# Fitting a minibinder to a Caldisphaera Zn-ribbon protein

The binder covers a surface of strands, loops and helices where hydrophobic side chains lie beside exposed backbone and charged groups. This surface belongs to a putative nucleic-acid-binding protein from Caldisphaera that contains a Zn-ribbon.

Target: MSYDKKGRLDDLVIFPGEQEVEKYVYTPGIHGYDFAKGLKEGKILGMKCKDGKIYVPPKTFCPDFTQGEIIEIKDEWILVSYTIVYQDMYRNKLDNPKVIGVIKPKNAESGLIHLLNIPLDKLDIGIKVKPVFRPENERKGIINDIMYFELA

Starting binder, 63 residues with three helices: GEEEYLIEVLAYNAEYYLEDEEGIEILFAMAYEVYREMGLDEDEAEERAREFIESGQEYLENQ

Computed backbone of the complex, before any changes:
């Protein structure tokens, strides 16, 4: 495990959910239908709150418990943290290691977790990345409509 | 620590990933690696990552 796994975690903003299940706090997202529809259209949606702060993916409420404005994220994304995965969830060795990262829009308080298609020697915290979507006819309204993020 | 914050980031995103196998694989892979970084061995990290996934699925079922 290398230090390259860790990003600038203090740049991420997490607000408590309204419901706790066991030891995890989950934030409800009334806008899940809109987010899925955006993915089918090749768009990643977020939520802009009254204080101007932006959150991805969108959630039911802003931290002040008001509704936010659904917006399309058009700004550049940055790599916050990553890990290199050598095994699948059944402990089978992967033919090629996968890279999974935490990425966020530069102007947002939160971000996504996704596969990266970036050469290992070019991974570094703060690099600019962009999403690559599947062809429209293959999209299902799910997070994997984004195939991966790559160097921008 | 940073690992605990990463788990909270995963929980924040969970509802968008838990609806299909491909999303579950992404969440599992990241949770597993975070738990390994926390010092859990392969068996413990796998158990905790599966528990995280199951807990999130329970949350969605109770919505």

All structures and binding outcomes here are computed, not measured. Each candidate is built from and compared with the parent, the best design so far. Substitutions are always in the binder.

## Candidate 1

Q: How does Glu2Gln/Leu10Phe/Tyr17Pro/Asp20Ile fare against the starting design?

A: Far worse, by prediction. In the parent, Leu10 and Tyr17 rest against target Ile113, and Tyr17 hydrogen-bonds to its backbone. Proline cannot donate that bond and may distort helix 1, but the candidate cannot be placed reliably, so the cause is uncertain.

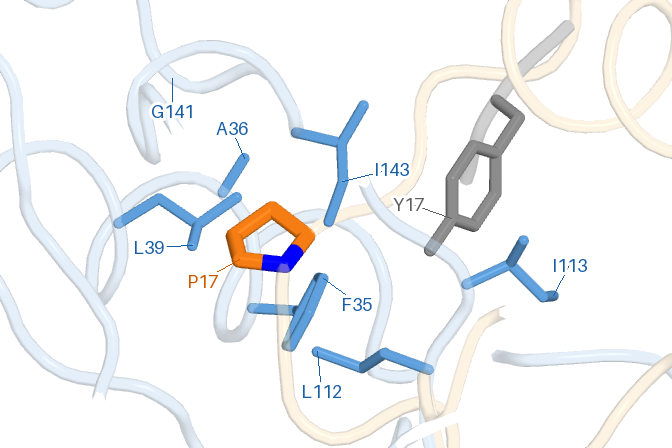
Tyr17Pro, overlaid on the parent's pose near target Ile113 and Ile143, with the old side chain gray, the new one orange and target residues blue. Only one of the repeated predictions is pictured each time, with dashes for its possible hydrogen bonds; the description keeps to bonds found in a majority of the models.

## Candidate 2

Q: Would Glu2Gln/Glu8Leu/Glu33Asp/Gln63Lys strengthen the binder's grip?

A: No, the predicted grip weakens. Asp33 stays against target Thr83 and adds a hydrogen bond to it, while the other substituted positions make no lasting contact before or after. The contacts do not explain the decline.

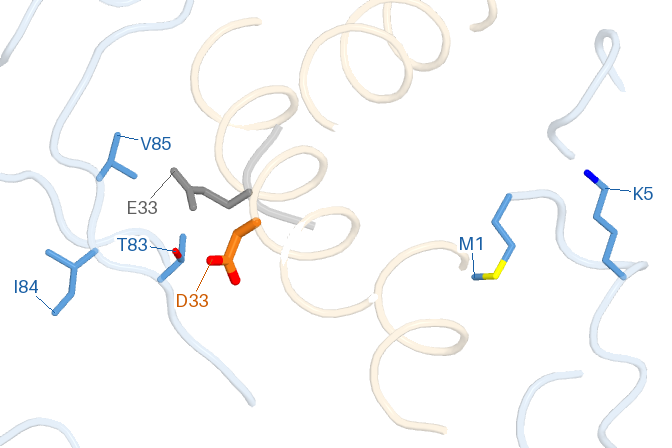
Glu33Asp beside target Thr83 and Val85.

## Candidate 3

Q: What does Ile26Leu mean for predicted binding?

A: Improvement, and a large one. Ile26, in helix 2, touches target Ile113; leucine also reaches Ile100, His114 and Leu115. The binder shifts, and its Tyr5 and Leu6 gain contacts with target Glu109 and Ser81, respectively. Branching farther from the backbone probably suits this largely hydrophobic strand surface. This candidate becomes the parent.

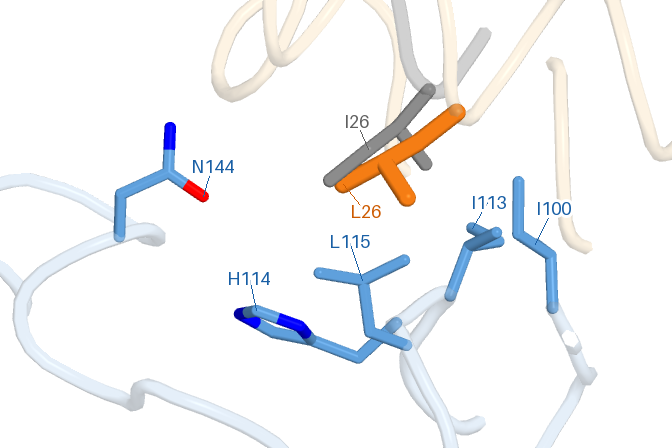
Ile26Leu among target Ile100, Ile113, His114 and Leu115.

## Candidate 4

Q: Briefly, what does Asn13Gln/Leu26Met/Ala29Asp/Val34Ile do to binding?

A: It greatly impairs predicted binding. Of leucine's target partners, Met26 keeps only His114. Asp29 gains a salt bridge to target Lys98 but puts a charge against hydrophobic Val85. Poorer packing plausibly outweighs the bridge, though no substitution is isolated.

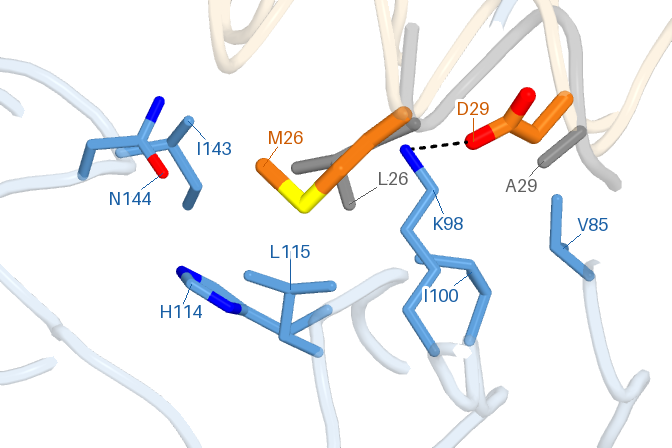
Leu26Met/Ala29Asp near target Val85, Lys98 and His114.

## Candidate 5

Q: How does Tyr59Asn compare with the parent?

A: It is predicted to fare worse. Tyr59, in helix 3, lies against target Tyr26, which the smaller asparagine only grazes. The pose shifts and other contacts drop away, suggesting that the ring helps seat this parent.

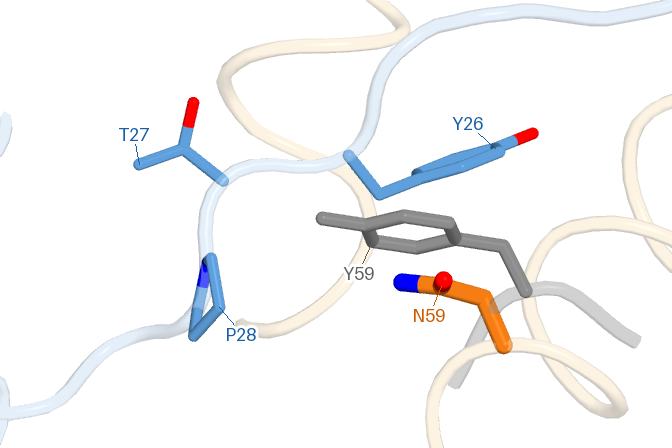
Tyr59Asn beside target Tyr26, Thr27 and Pro28.

## Candidate 6

Q: Would Leu26Val/Glu33Asp/Met38His/Arg48Val tighten the binder's hold?

A: No, the modelled hold is far weaker. Val26 keeps target Ile100 and Ile113 but loses His114 and Leu115. Asp33 retains its bond to target Thr83, and His38 gains contact with target Val13. Valine's shorter reach is a likely contributor.

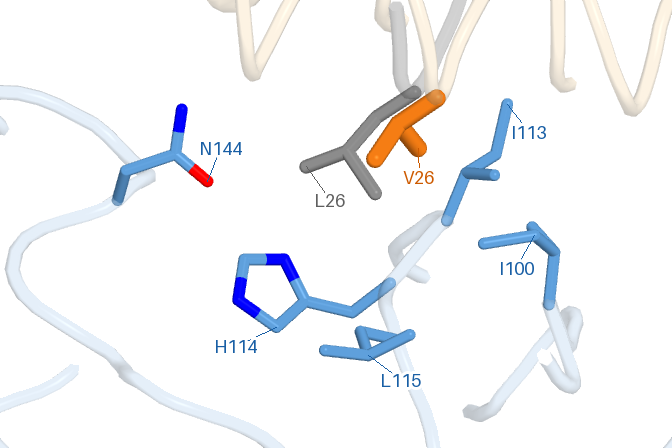
Leu26Val near target Ile100, Ile113, His114 and Leu115.

## Candidate 7

Q: Which word describes the predicted binding consequence of Val9Ile/Ala11Glu/Glu19Asp/Ala29His?

A: Improvement. Three small side chains that only skim the target give way to larger ones that meet it. Ile9 touches target Ser110, Glu11 hydrogen-bonds to target Ser2, and His29 nestles against target Val85, Asp88, Met89 and Ile100. Position 19 stays out of contact. Fuller coverage may explain the gain, although no single substitution can be credited. All four pass into the new parent.

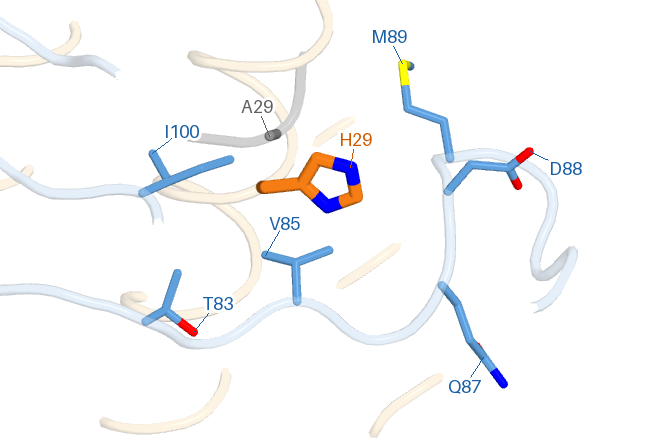
Ala29His among target Val85, Asp88, Met89 and Ile100.

## Candidate 8

Q: In short, how does Asp20Asn affect binding?

A: It has essentially no predicted effect. This loop residue loses its hydrogen bond to target Asn144, while binder Glu11 gains one to the backbone of target Val25, perhaps compensating. The parent keeps Asp20.

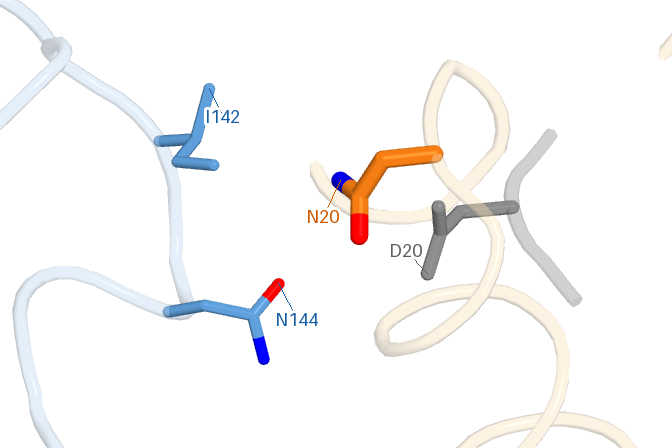
Asp20Asn beside target Ile142 and Asn144.

## Candidate 9

Q: How does Arg48Lys fare relative to the parent?

A: About equally, by prediction. Both side chains are positive, and neither steadily engages the target from this helix 3 position. Arg48 stays.

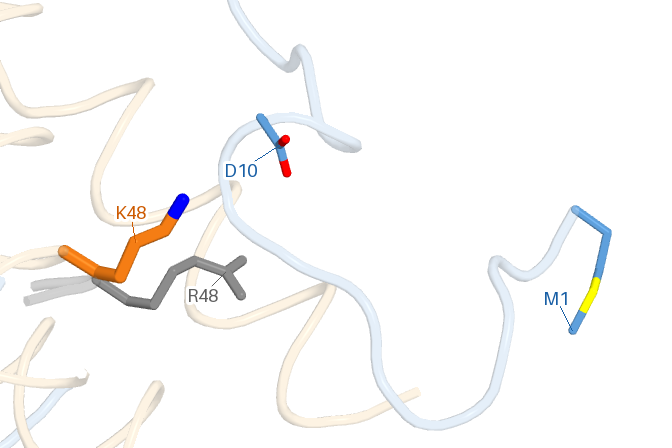
Arg48Lys with target Met1 and Asp10.

## Candidate 10

Q: Would Glu25Ile/Phe28His/Glu46Tyr/Phe52His strengthen binding?

A: No, computed binding weakens sharply. Replacing Glu25 and Glu46 removes their salt bridges to target Lys98 and Arg91, and His52 loses phenylalanine's contacts with target Met1 and Tyr3. Tyr46 settles against the target loop around Met89, which His28 still touches, but this apparently cannot offset the losses.

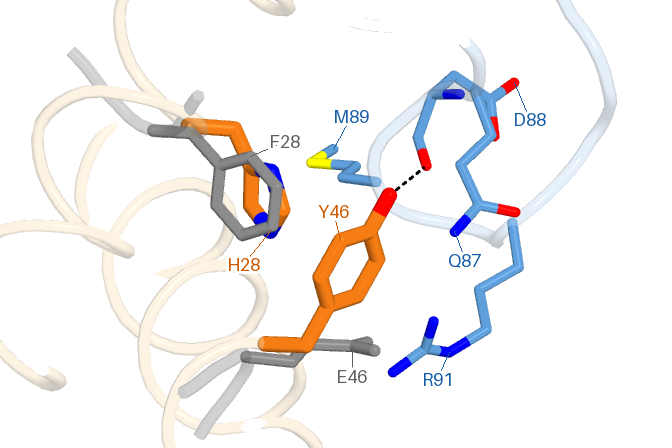
Glu46Tyr/Phe28His near target Gln87, Asp88, Met89 and Arg91.

## Candidate 11

Q: What is the expected effect of Tyr16Thr/Arg48Ser/Phe52Leu/Asn62Thr on binding?

A: Decline, and a steep one. Tyr16, in helix 1, fits among target Gly32, Phe35, Pro57 and Lys59 and hydrogen-bonds to the backbone of Pro58. In a shifted pose, Thr16 keeps target Phe35 but sits toward Ile142 and Ile143. Binder positions 52 and 62 also release the target's N-terminal segment. Either change could contribute.

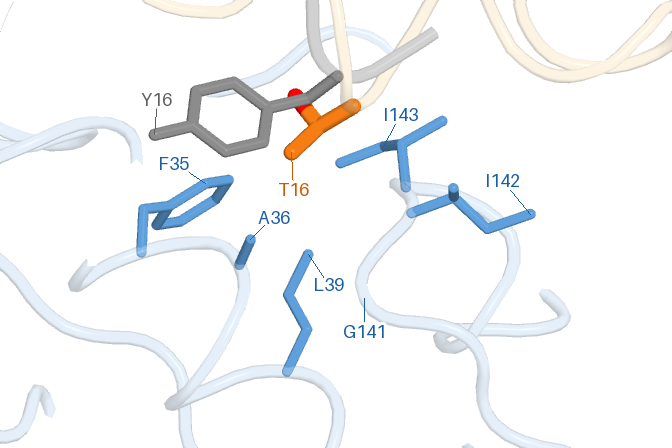
Tyr16Thr near target Phe35, Ile142 and Ile143, with the parent overlaid on the new pose.

## Candidate 12

Q: Briefly, how does binding respond to Tyr5Asn/Glu11Gln/Arg48Met/Phe52Ile?

A: It is predicted to suffer badly. In the parent, Tyr5 hydrogen-bonds to the backbone of target Glu109, Glu11 bonds to target Ser2, and Phe52 leans on target Met1 and Tyr3. None of their replacements holds a stable contact, and the losses probably add up.

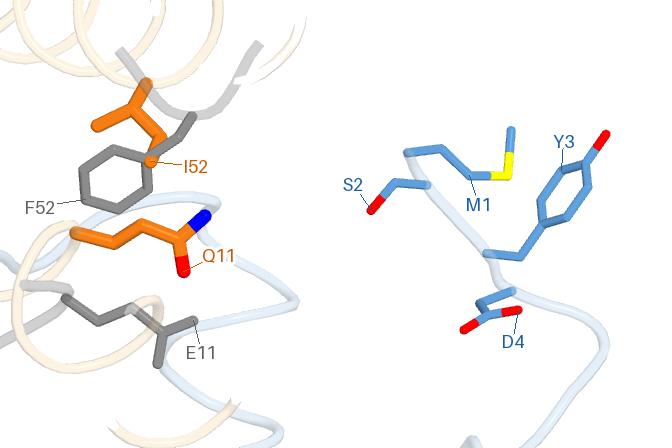
Glu11Gln/Phe52Ile near target Met1, Ser2 and Tyr3.

## Candidate 13

Q: How does Tyr17Met measure up to the parent?

A: Its predicted binding is worse. Methionine still touches target Ile113 but loses both the hydrogen bond to its backbone and the contact with Ile143. Hydrophobicity alone seems insufficient at this helix 1 position, where tyrosine supplies a ring and a hydroxyl.

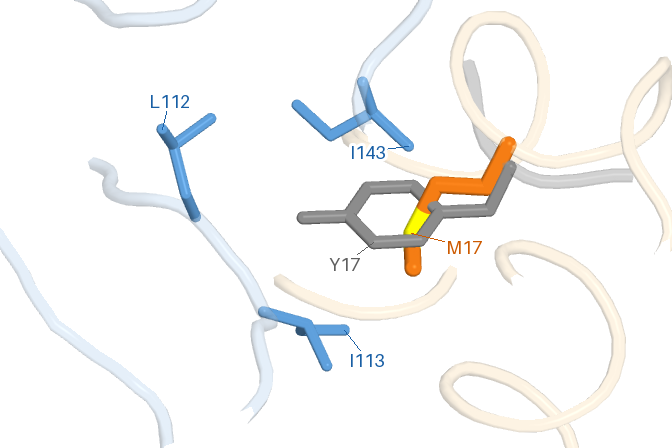
Tyr17Met beside target Leu112, Ile113 and Ile143.

## Candidate 14

Q: Would Leu6Phe/Leu26Ile/Asp43Glu/Glu58Arg give a firmer grip?

A: No, the modelled grip loosens. Phe6 adds contact with target Val80, but Ile26 trades target Ile100 and Leu115 for Ile113, and Glu43 loses aspartate's salt bridge to target Arg91. Reversing the substitution of candidate 3 probably contributes.

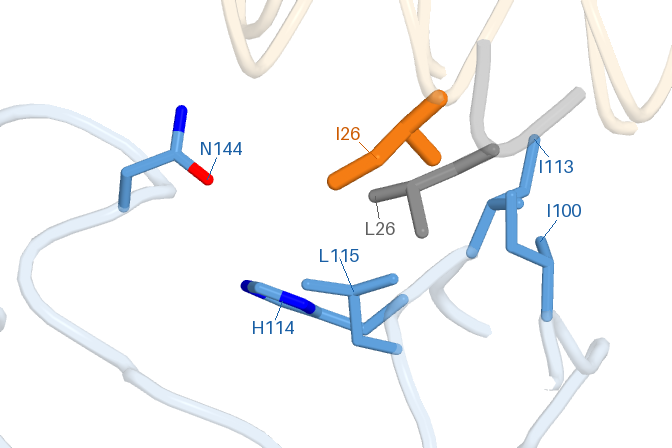
Leu26Ile among target Ile100, Ile113, His114 and Leu115.

## Candidate 15

Q: What word sums up Leu10Ile/Glu15Gln/Tyr17Ile/His29Tyr for predicted binding?

A: Decline, by a wide margin. Gln15 loses glutamate's salt bridge to target Lys59, and Ile17 lacks tyrosine's bond to the backbone of target Ile113. Tyr29 keeps target Val85 and Ile100 but leaves Asp88 and Met89. The binder adopts a different pose, making individual effects hard to separate.

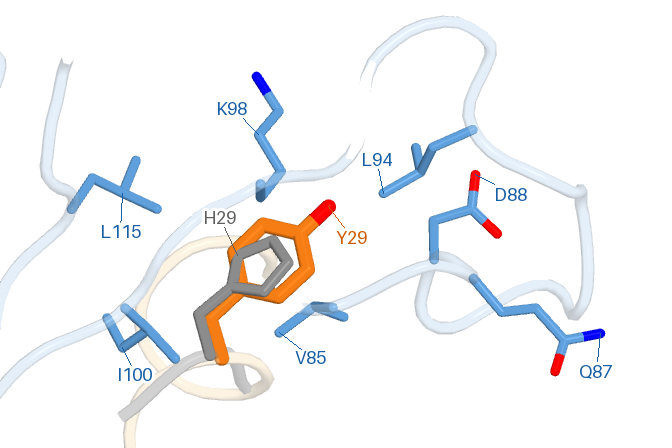
His29Tyr near target Val85, Lys98, Ile100 and Leu115, with the parent overlaid on the new pose.

## Candidate 16

Q: Briefly, what does Leu26Val alone do to binding?

A: It impairs predicted binding. Valine touches target Ile100 and Ile113 but gives up His114 and Leu115. Among leucine, isoleucine, methionine and valine, only leucine sits against target Leu115, suggesting that shape matters here beyond hydrophobicity.

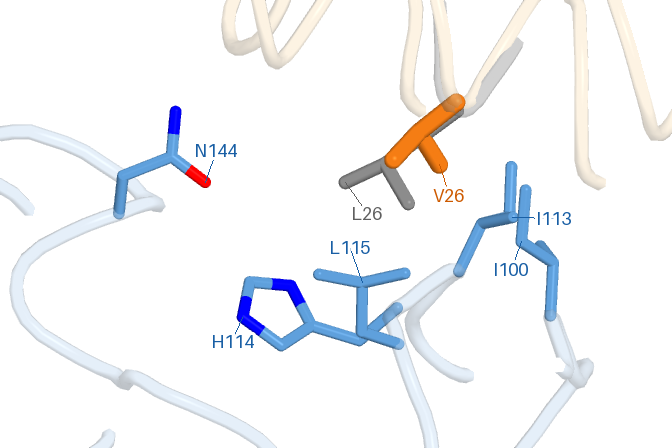
Leu26Val beside target Ile100, Ile113, His114 and Leu115.

## What this target wants

The best design is candidate 7, which carries Val9Ile/Ala11Glu/Glu19Asp/Ile26Leu/Ala29His and is predicted to bind far better than the start.

Final binder: GEEEYLIEILEYNAEYYLDDEEGIELLFHMAYEVYREMGLDEDEAEERAREFIESGQEYLENQ

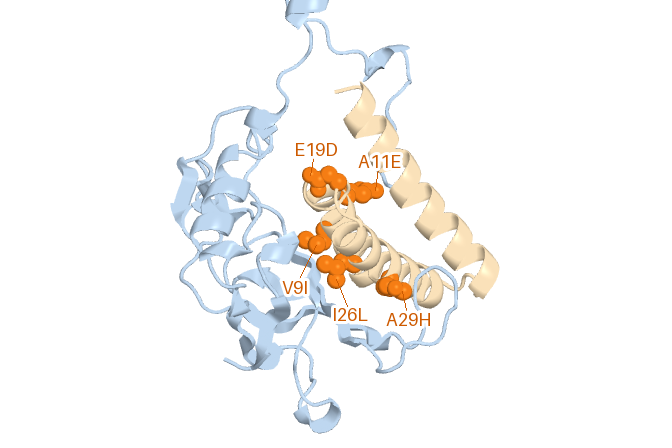
The final complex, with the target pale blue, the binder pale orange and side chains that differ from the start shown as orange spheres.

The predictions most clearly favor leucine at binder position 26, against target Ile100, His114 and Leu115, with binder Met30 covering the strands nearby. In helix 1 they favor Tyr17, which combines packing with a hydrogen bond to target backbone, as binder Tyr12, Asn13 and Tyr16 also do. Binder Tyr59 is preferred to asparagine, at least in an earlier parent.

Grouped substitutions give less certain support to binder Ile9, Glu11 and His29 for coverage, aromatic Tyr5 and Phe52, and acidic residues at 15, 25, 43 and 46 facing target Lys59, Lys98 and Arg91.

The predictions disfavor β-branched residues at binder position 26, replacing the interface tyrosines with non-aromatic residues, and combinations that remove those salt bridges.